Designing a minibinder against a DUF5060 domain-containing protein

The surface that the binder covers on its target, a DUF5060 domain-containing protein, is made of beta strands and neighbouring loops, with aromatic, aliphatic and charged side chains. The binder is a helical miniprotein of 80 residues. All structures and binding outcomes here are computed, and none is measured in an experiment.

Target sequence: MDFSMEFPSGPWTGFYNYRNSARKHRMDLVLSFSNHVVSGDGRDDIGPFFIAGRFDETNGECYWTKTYIGGHDVYYRGFREGKGIWGLWELPHESGGFHIWPLGEAEGEQDYESADEPAPVEAVNA

Starting binder: QQLTIEEMFAIMDRLLDDLLAGNIDFPGFLDGVREIFRLIDNGNFTPEEKAQLRARVRSIFRRARRELFGDDDDDAAAAR

In silico complex, binder last:
């Protein structure tokens, strides 16, 4: 029995990294998933950006263009895996990976699994 | 035109092997994954067979991601 993948709208967080680098560059997003369309906006260490693309609940595929405001486009594609989305980003001469996941506070659907997915764990006053 | 489930598994295994051997890059691997999902969706597979095929695709995707970008070394993220 196959279940549709969930793509919760709301705040998402995660990172991107350059090819051959484990250094994570944090990015925060607010995404809307509806009618096979994903849209939204966010920011990372380069700057603010918009998101526009598509998603497929049956196989978990996602692809979108991230457009930095006043800057360039970056093509993203990946798949829903566990509690997040994993994949790659591409420029004509550069690529890397990314991993984002929903913050989970907006809808209240609890993600209390013993999952291997590294979901955000509540912080104990660092 | 219809591939068998065994032929689909072989295509998936070859795609991963080609990536790990360096015969294709990760963008090419993702193109292959996308094509495999299209073949699954358009094939005359039962719902059970589609589930098995999708599970295998996700398994090779996870391994490919790990091999090229490393495990998410989230000890810090997980430990907070």
């Amino acid at each position: 029995m196959d279940f549709s993948m969930e793509f919760p709208s709301g705040p998402w967080t995660g990172f991107y990294n350059y090819r051959n680098s484990a250094r994570k560059h944090r990015m925060d997003l607010v995404l809307s998933f509806s009618n096979h369309v994903v849209s939204g906006d966010g920011r990372d260490d380069i700057g603010p950006f918009f998101i526009a693309g598509r998603f497929d609940e049956t196989n978990g595929e996602c692809y979108w263009t991230k457009t930095y405001i006043g800057g360039h486009d970056v093509y993203y594609r990946g798949f829903r895996e566990g509690k997040g989305i994993w994949g790659l980003w591409e420029l004509p001469h550069e690529s890397g990976g990314f991993h984002i996941w929903p913050l989970g506070e907006a809808e209240g659907e609890q993600d209390y699994e013993s999952a291997d997915e590294p979901a955000p764990v509540e912080a104990v006053n660092a | 035109q219809q591939l068998t489930i065994e032929e689909m598994f072989a295509i998936m295994d070859r795609l991963l092997d080609d990536l790990l051997a360096g015969n294709i890059d990760f963008p090419g691997f993702l193109d292959g994954v996308r094509e495999i999902f299209r073949l699954i969706d358009n094939g005359n597979f039962t719902p059970e067979e589609k589930a098995q095929l999708r599970a295998r695709v996700r398994s090779i995707f996870r391994r490919a991601r790990r091999e090229l970008f490393g495990d998410d070394d989230d000890d810090a993220a997980a430990a907070r």

Each design makes one mutation in the running best, which is initially the starting binder. That binder has no reliably modelled position on the target.

What does Phe26Ala, in the binder's second helix, do?

Prediction: Predicted binding is about the same. Neither version settles into a dependable pose, so the loss of the ring cannot be tied to any contact.

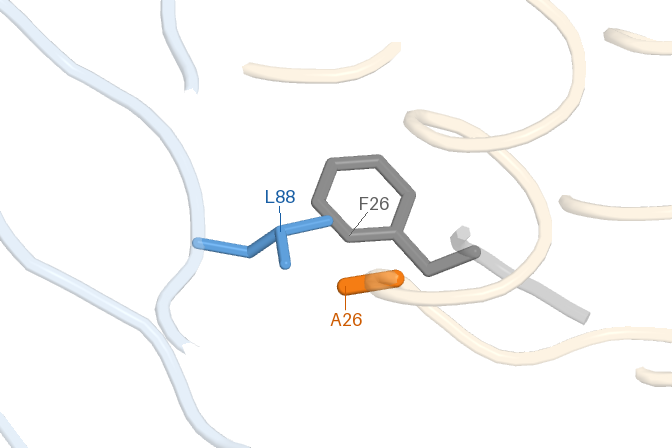
Phe26Ala near target Leu88, with the old side chain gray, the new one orange and target residues blue. Throughout, dashed lines are the polar contacts of just the one model drawn; only those that persist from model to model count as bonds in the text.

How does Ala78Ile, in a loop near the binder's C terminus, fare?

Prediction: Predicted binding is essentially unchanged. The side chain becomes larger and more hydrophobic, but the binder's placement stays uncertain.

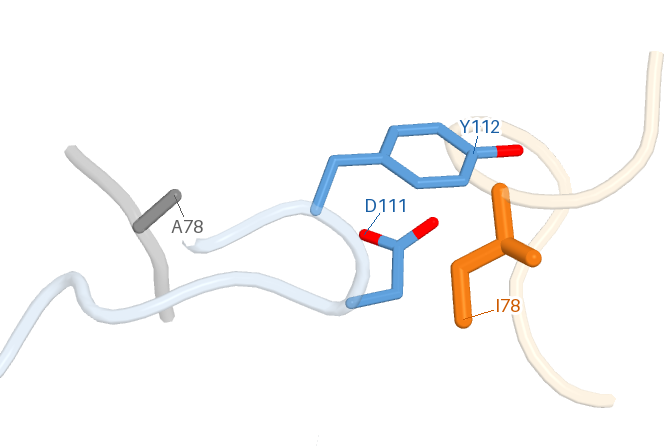
Ala78Ile with target Asp111 and Tyr112, the old binder laid onto the new pose.

What follows from Phe37Gly in the second helix?

Prediction: Predicted binding is weaker. Glycine removes the side chain and generally destabilizes helices, but there is no trustworthy pose to reveal the cause here.

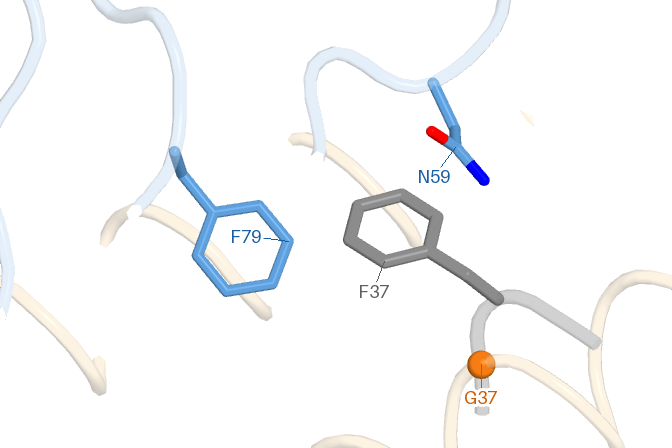
Phe37Gly with target Asn59 and Phe79.

What about Phe37Leu at the same position?

Prediction: This mutation also reduces predicted binding. Leucine is hydrophobic and suits helices, so those properties alone seem unable to replace phenylalanine in the starting binder. The pose remains unresolved.

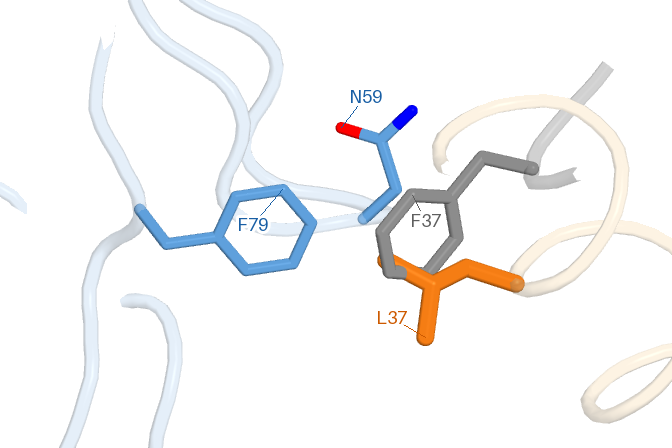
Phe37Leu with target Asn59 and Phe79.

What happens with Glu48Ala in the third helix?

Prediction: Predicted binding is stronger, and this design becomes the running best. The binder now has a defined pose, yet Ala48 makes no consistent contact with the target, so the benefit appears indirect. Removing a negative charge or favoring the helix might contribute.

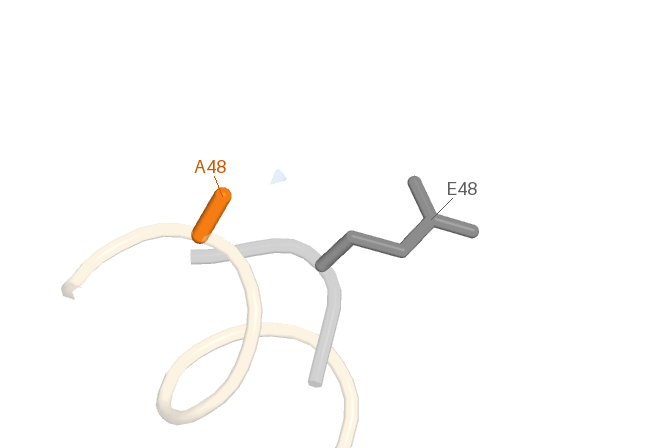
Glu48Ala, with no target residue close enough to draw.

With Ala48 carried forward, what does Phe61Leu in the third helix do?

Prediction: Predicted binding is much stronger, making Glu48Ala+Phe61Leu the running best. Leucine rests against target Phe79, Glu81 and Trp86, as phenylalanine does. However, the pose shifts, and binder Phe69 gains packing against target Phe15, Gly97 and Phe98. The smaller hydrophobic side chain plausibly lets the helix settle onto the strands, engaging a residue two turns away.

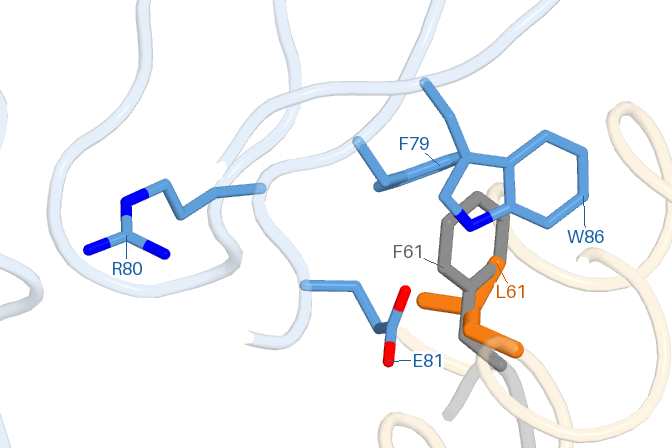
Phe61Leu with target Phe79, Arg80, Glu81 and Trp86.

On this new background, how does Phe37Tyr fare?

Prediction: There is little change in predicted binding, and Phe37 stays. Either ring lies against target Asn59 and Phe79, so the added hydroxyl seems merely tolerated. Binder Phe69 also reaches target Asn17.

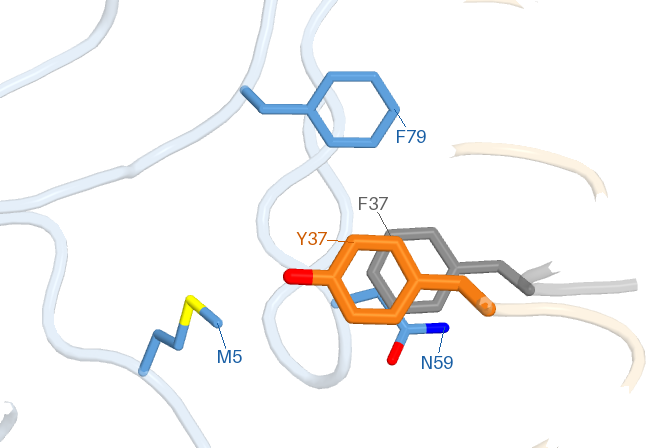
Phe37Tyr with target Met5, Asn59 and Phe79.

What is the effect of Asp71Glu in the fourth helix?

Prediction: Predicted binding holds level, so the mutation is not kept. The side chain lengthens with the same charge, and neither form steadily touches the target. Binder Phe69 again picks up target Asn17, without evident benefit.

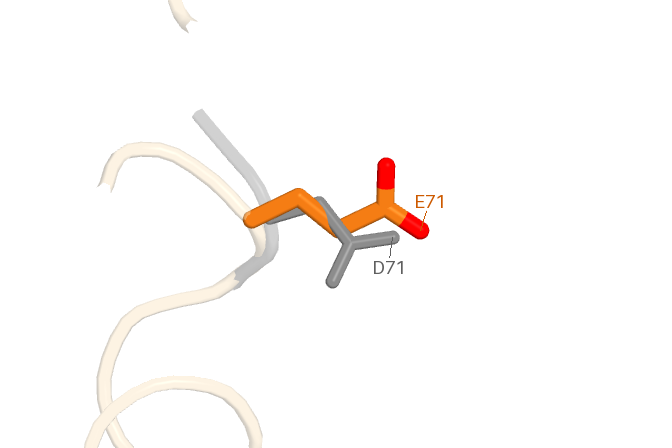
Asp71Glu, with no target residue within drawing range.

How does the design respond to Phe9Leu in the first helix?

Prediction: Predicted binding is about the same, and Phe9 remains. Neither residue has a lasting target contact, which may be why the substitution that matters at binder position 61 does little here.

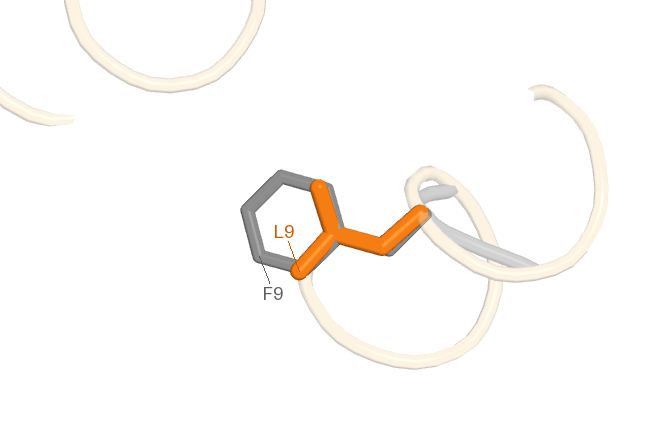
Phe9Leu, with no target residue near enough to show.

What comes of Gln52Arg in the third helix?

Prediction: The mutation leaves predicted binding essentially unchanged and is set aside. The pose shifts and binder Phe69 meets target Asn17, but the positively charged arginine, like glutamine, finds no stable partner on the target.

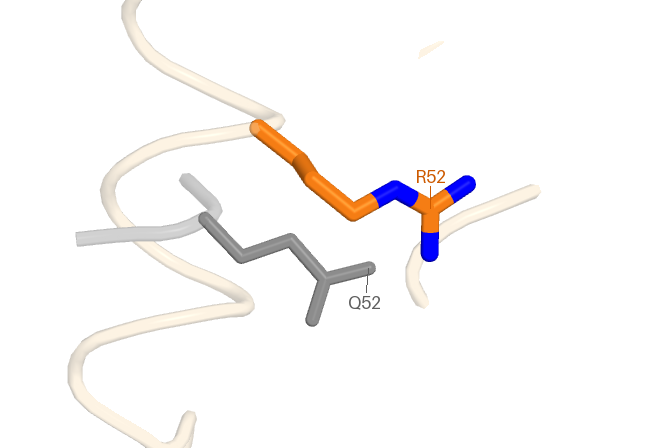
Gln52Arg, with no target residue close enough to appear.

What does Ala76Arg in the fourth helix do?

Prediction: Predicted binding is similar, and the running best stands. Neither the methyl group nor the long charged side chain engages the target consistently. The contact between binder Phe69 and target Asn17 recurs.

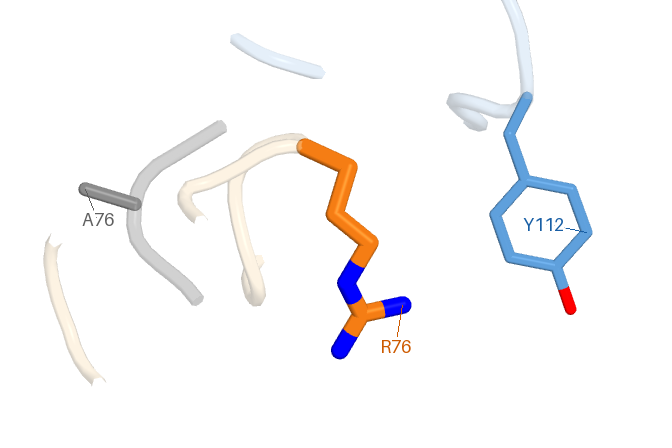
Ala76Arg with target Tyr112, the old binder laid onto the new pose.

How does Pro27Ala in the second helix turn out?

Prediction: Predicted binding is effectively unchanged, so Pro27 stays. Alanine loses proline's packing against target Leu88 but keeps the hydrogen bond to target Arg77, which uses the binder's backbone. The pose shifts, and a new salt bridge between binder Asp72 and target Lys24 may offset the lost packing.

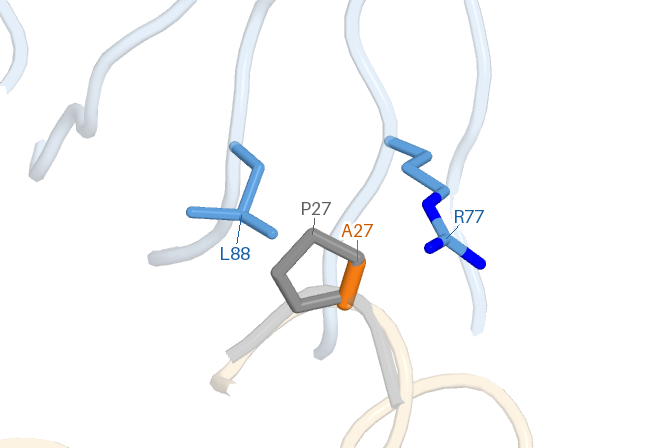
Pro27Ala with target Arg77 and Leu88.

What happens with Val33Phe in the second helix?

Prediction: Predicted binding is much weaker, and the mutation is dropped. Valine sits against target Phe79, whereas the larger phenylalanine only grazes it. Binder Leu61 also loses its packing with target Glu81. New contacts from binder Phe37 to target Glu61 and from binder Arg58 to target Phe3 do not compensate. The ring probably cannot fit where valine does and disturbs the surrounding interface.

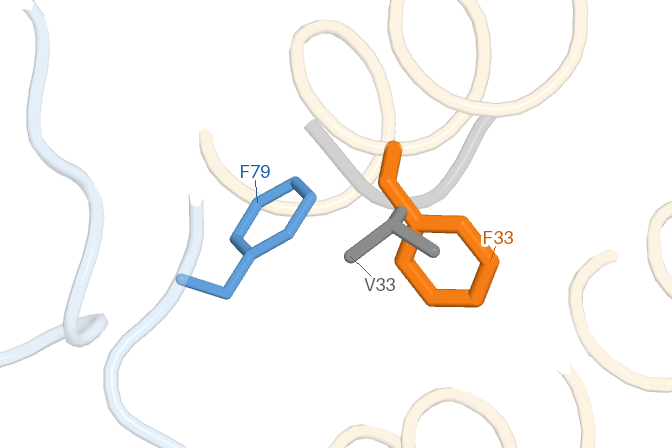
Val33Phe with target Phe79.

What does Phe26Ala do now that the binder carries Glu48Ala+Phe61Leu?

Prediction: This time predicted binding is reduced, so Phe26 is retained. Its ring covers target Leu88, which alanine scarcely reaches. Binder Asp73 also loses its hydrogen bond to target His99, although binder Leu30 and Phe69 gain contacts with target Gly87 and Asn17, respectively. The neutral result in the starting binder suggests that this hydrophobic contact counts only once the binder is well seated.

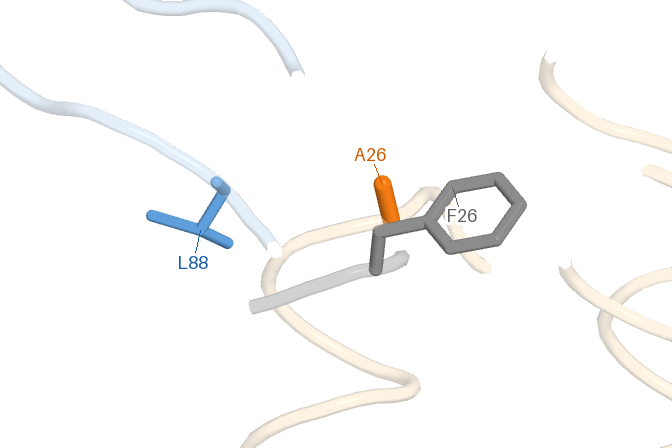
Phe26Ala with target Leu88.

How does Phe37Thr compare with the running best?

Prediction: The two are about equal in predicted binding, and threonine is not adopted. It gives up the ring's contact with target Phe79, but still touches target Asn59 and adds a hydrogen bond to it. Binder Asp41 and Arg54 lose their own hydrogen bonds to that asparagine. A ring thus appears dispensable in this background; the glycine and leucine results come from the starting binder and are not directly comparable.

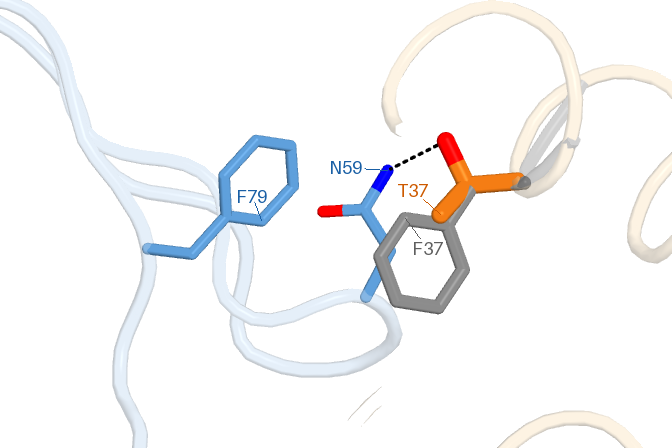
Phe37Thr with target Asn59 and Phe79, the old binder laid onto the new pose.

What is the effect of Leu30Tyr in the second helix?

Prediction: Predicted binding hardly moves, and Leu30 stays. Leucine lies against target Phe79 and Leu88. On the target, tyrosine keeps Phe79, leaves Leu88 and reaches Glu61, Arg77 and Gly78, hydrogen bonding to Glu61 and the Gly78 backbone. Binder Pro27 loses its backbone hydrogen bond to target Arg77, while binder Arg34 no longer sits near that like charge, and binder Phe69 gains target Asn17. The gains and losses seem to cancel.

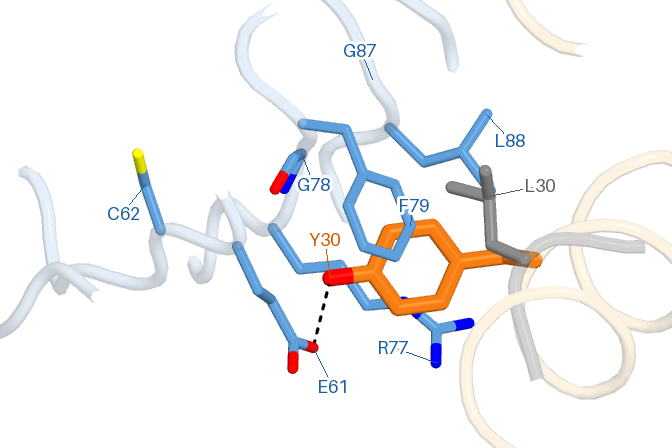
Leu30Tyr with target residues including Glu61, Arg77, Gly78, Phe79 and Leu88.

What follows from Arg58Phe in the third helix?

Prediction: Predicted binding is about unchanged, leaving the running best in place. Both side chains touch target Met5, but phenylalanine trades arginine's hydrogen bond to the target Thr58 backbone for packing against target Phe3 and Glu81. Binder Asp41 and Arg54 lose their hydrogen bonds to target Asn59, while binder Asp72 forms a salt bridge with target Lys24 and binder Phe69 meets target Asn17. Added packing may roughly balance lost hydrogen bonding.

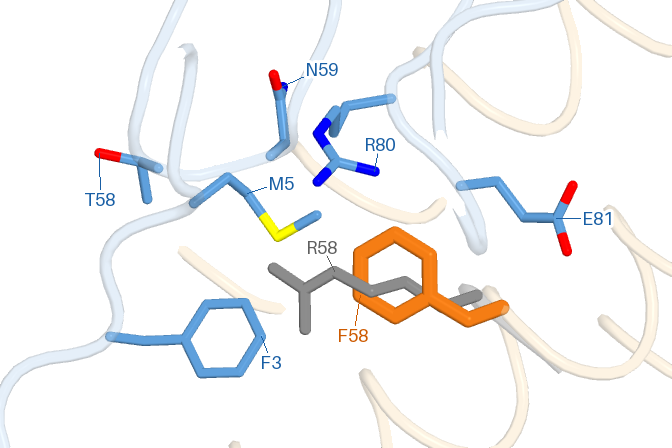
Arg58Phe with target residues including Phe3, Met5, Thr58 and Glu81.

How does Ala64Gln in the third helix fare?

Prediction: Predicted binding is weaker, and Ala64 is kept. Both residues contact target Trp86, but with glutamine the pose shifts. Binder Phe26 and Phe69 gain contacts with target Trp86 and Asn17, respectively, while binder Asp73 loses its hydrogen bond to target His99. A methyl group probably fits against the broad tryptophan ring better than a longer, polar side chain.

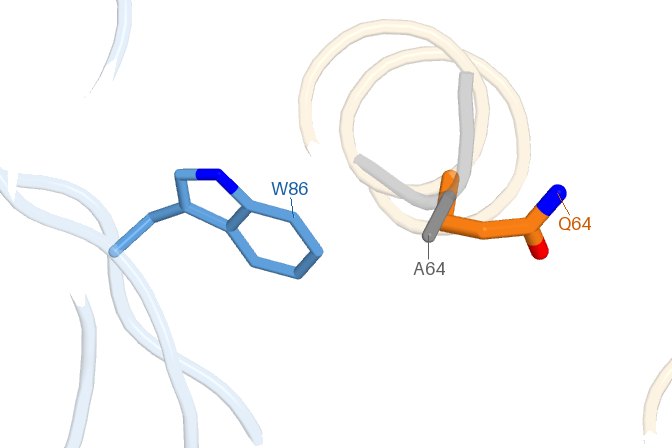
Ala64Gln with target Trp86.

The best design overall is Glu48Ala+Phe61Leu, with predicted binding greatly improved over the start.

Its sequence: QQLTIEEMFAIMDRLLDDLLAGNIDFPGFLDGVREIFRLIDNGNFTPAEKAQLRARVRSILRRARRELFGDDDDDAAAAR

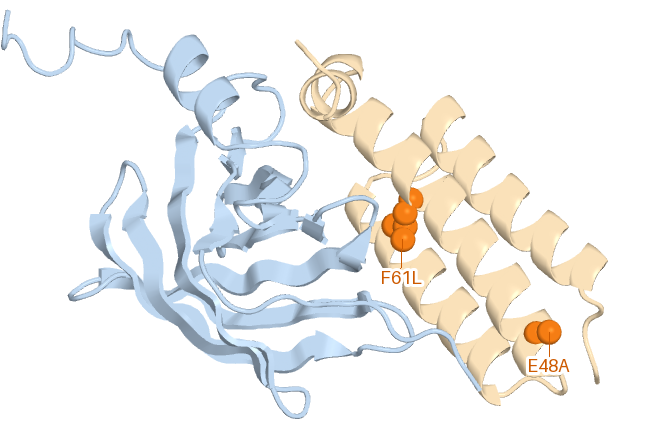
The whole final complex, with the target pale blue, the binder pale orange and the Glu48Ala+Phe61Leu side chains as orange spheres.

The predictions favor a binder whose second and third helices lay a closely fitted hydrophobic face over target Phe79, Trp86 and Leu88. On the binder, that means compact Val33 and medium-sized Leu61 against target Phe79, small Ala64 alongside Leu68 against target Trp86, and large Phe26 over target Leu88. Binder Phe69 extends this face to target Phe15, Gly97, Phe98 and His99. Away from the contacts, alanine is favored over glutamate at binder position 48.

Polar contacts surround this core in the model. Binder Asp31, Arg34, Arg54 and Arg65 form salt bridges with target Arg77, Glu61, Asp2 and Glu81, respectively, and binder Asp41 and Asp73 hydrogen bond to target Asn59 and His99, though no mutation tests these pairs individually. Binder positions 27, 30, 37 and 58 accept some different chemistry once the pose is established, without a predicted gain.

The changes to avoid are added bulk like phenylalanine at binder position 33 or 61 or glutamine at 64, and trimming Phe26 to alanine. Above all, the predictions favor side chains sized to fit the target's hydrophobic patch.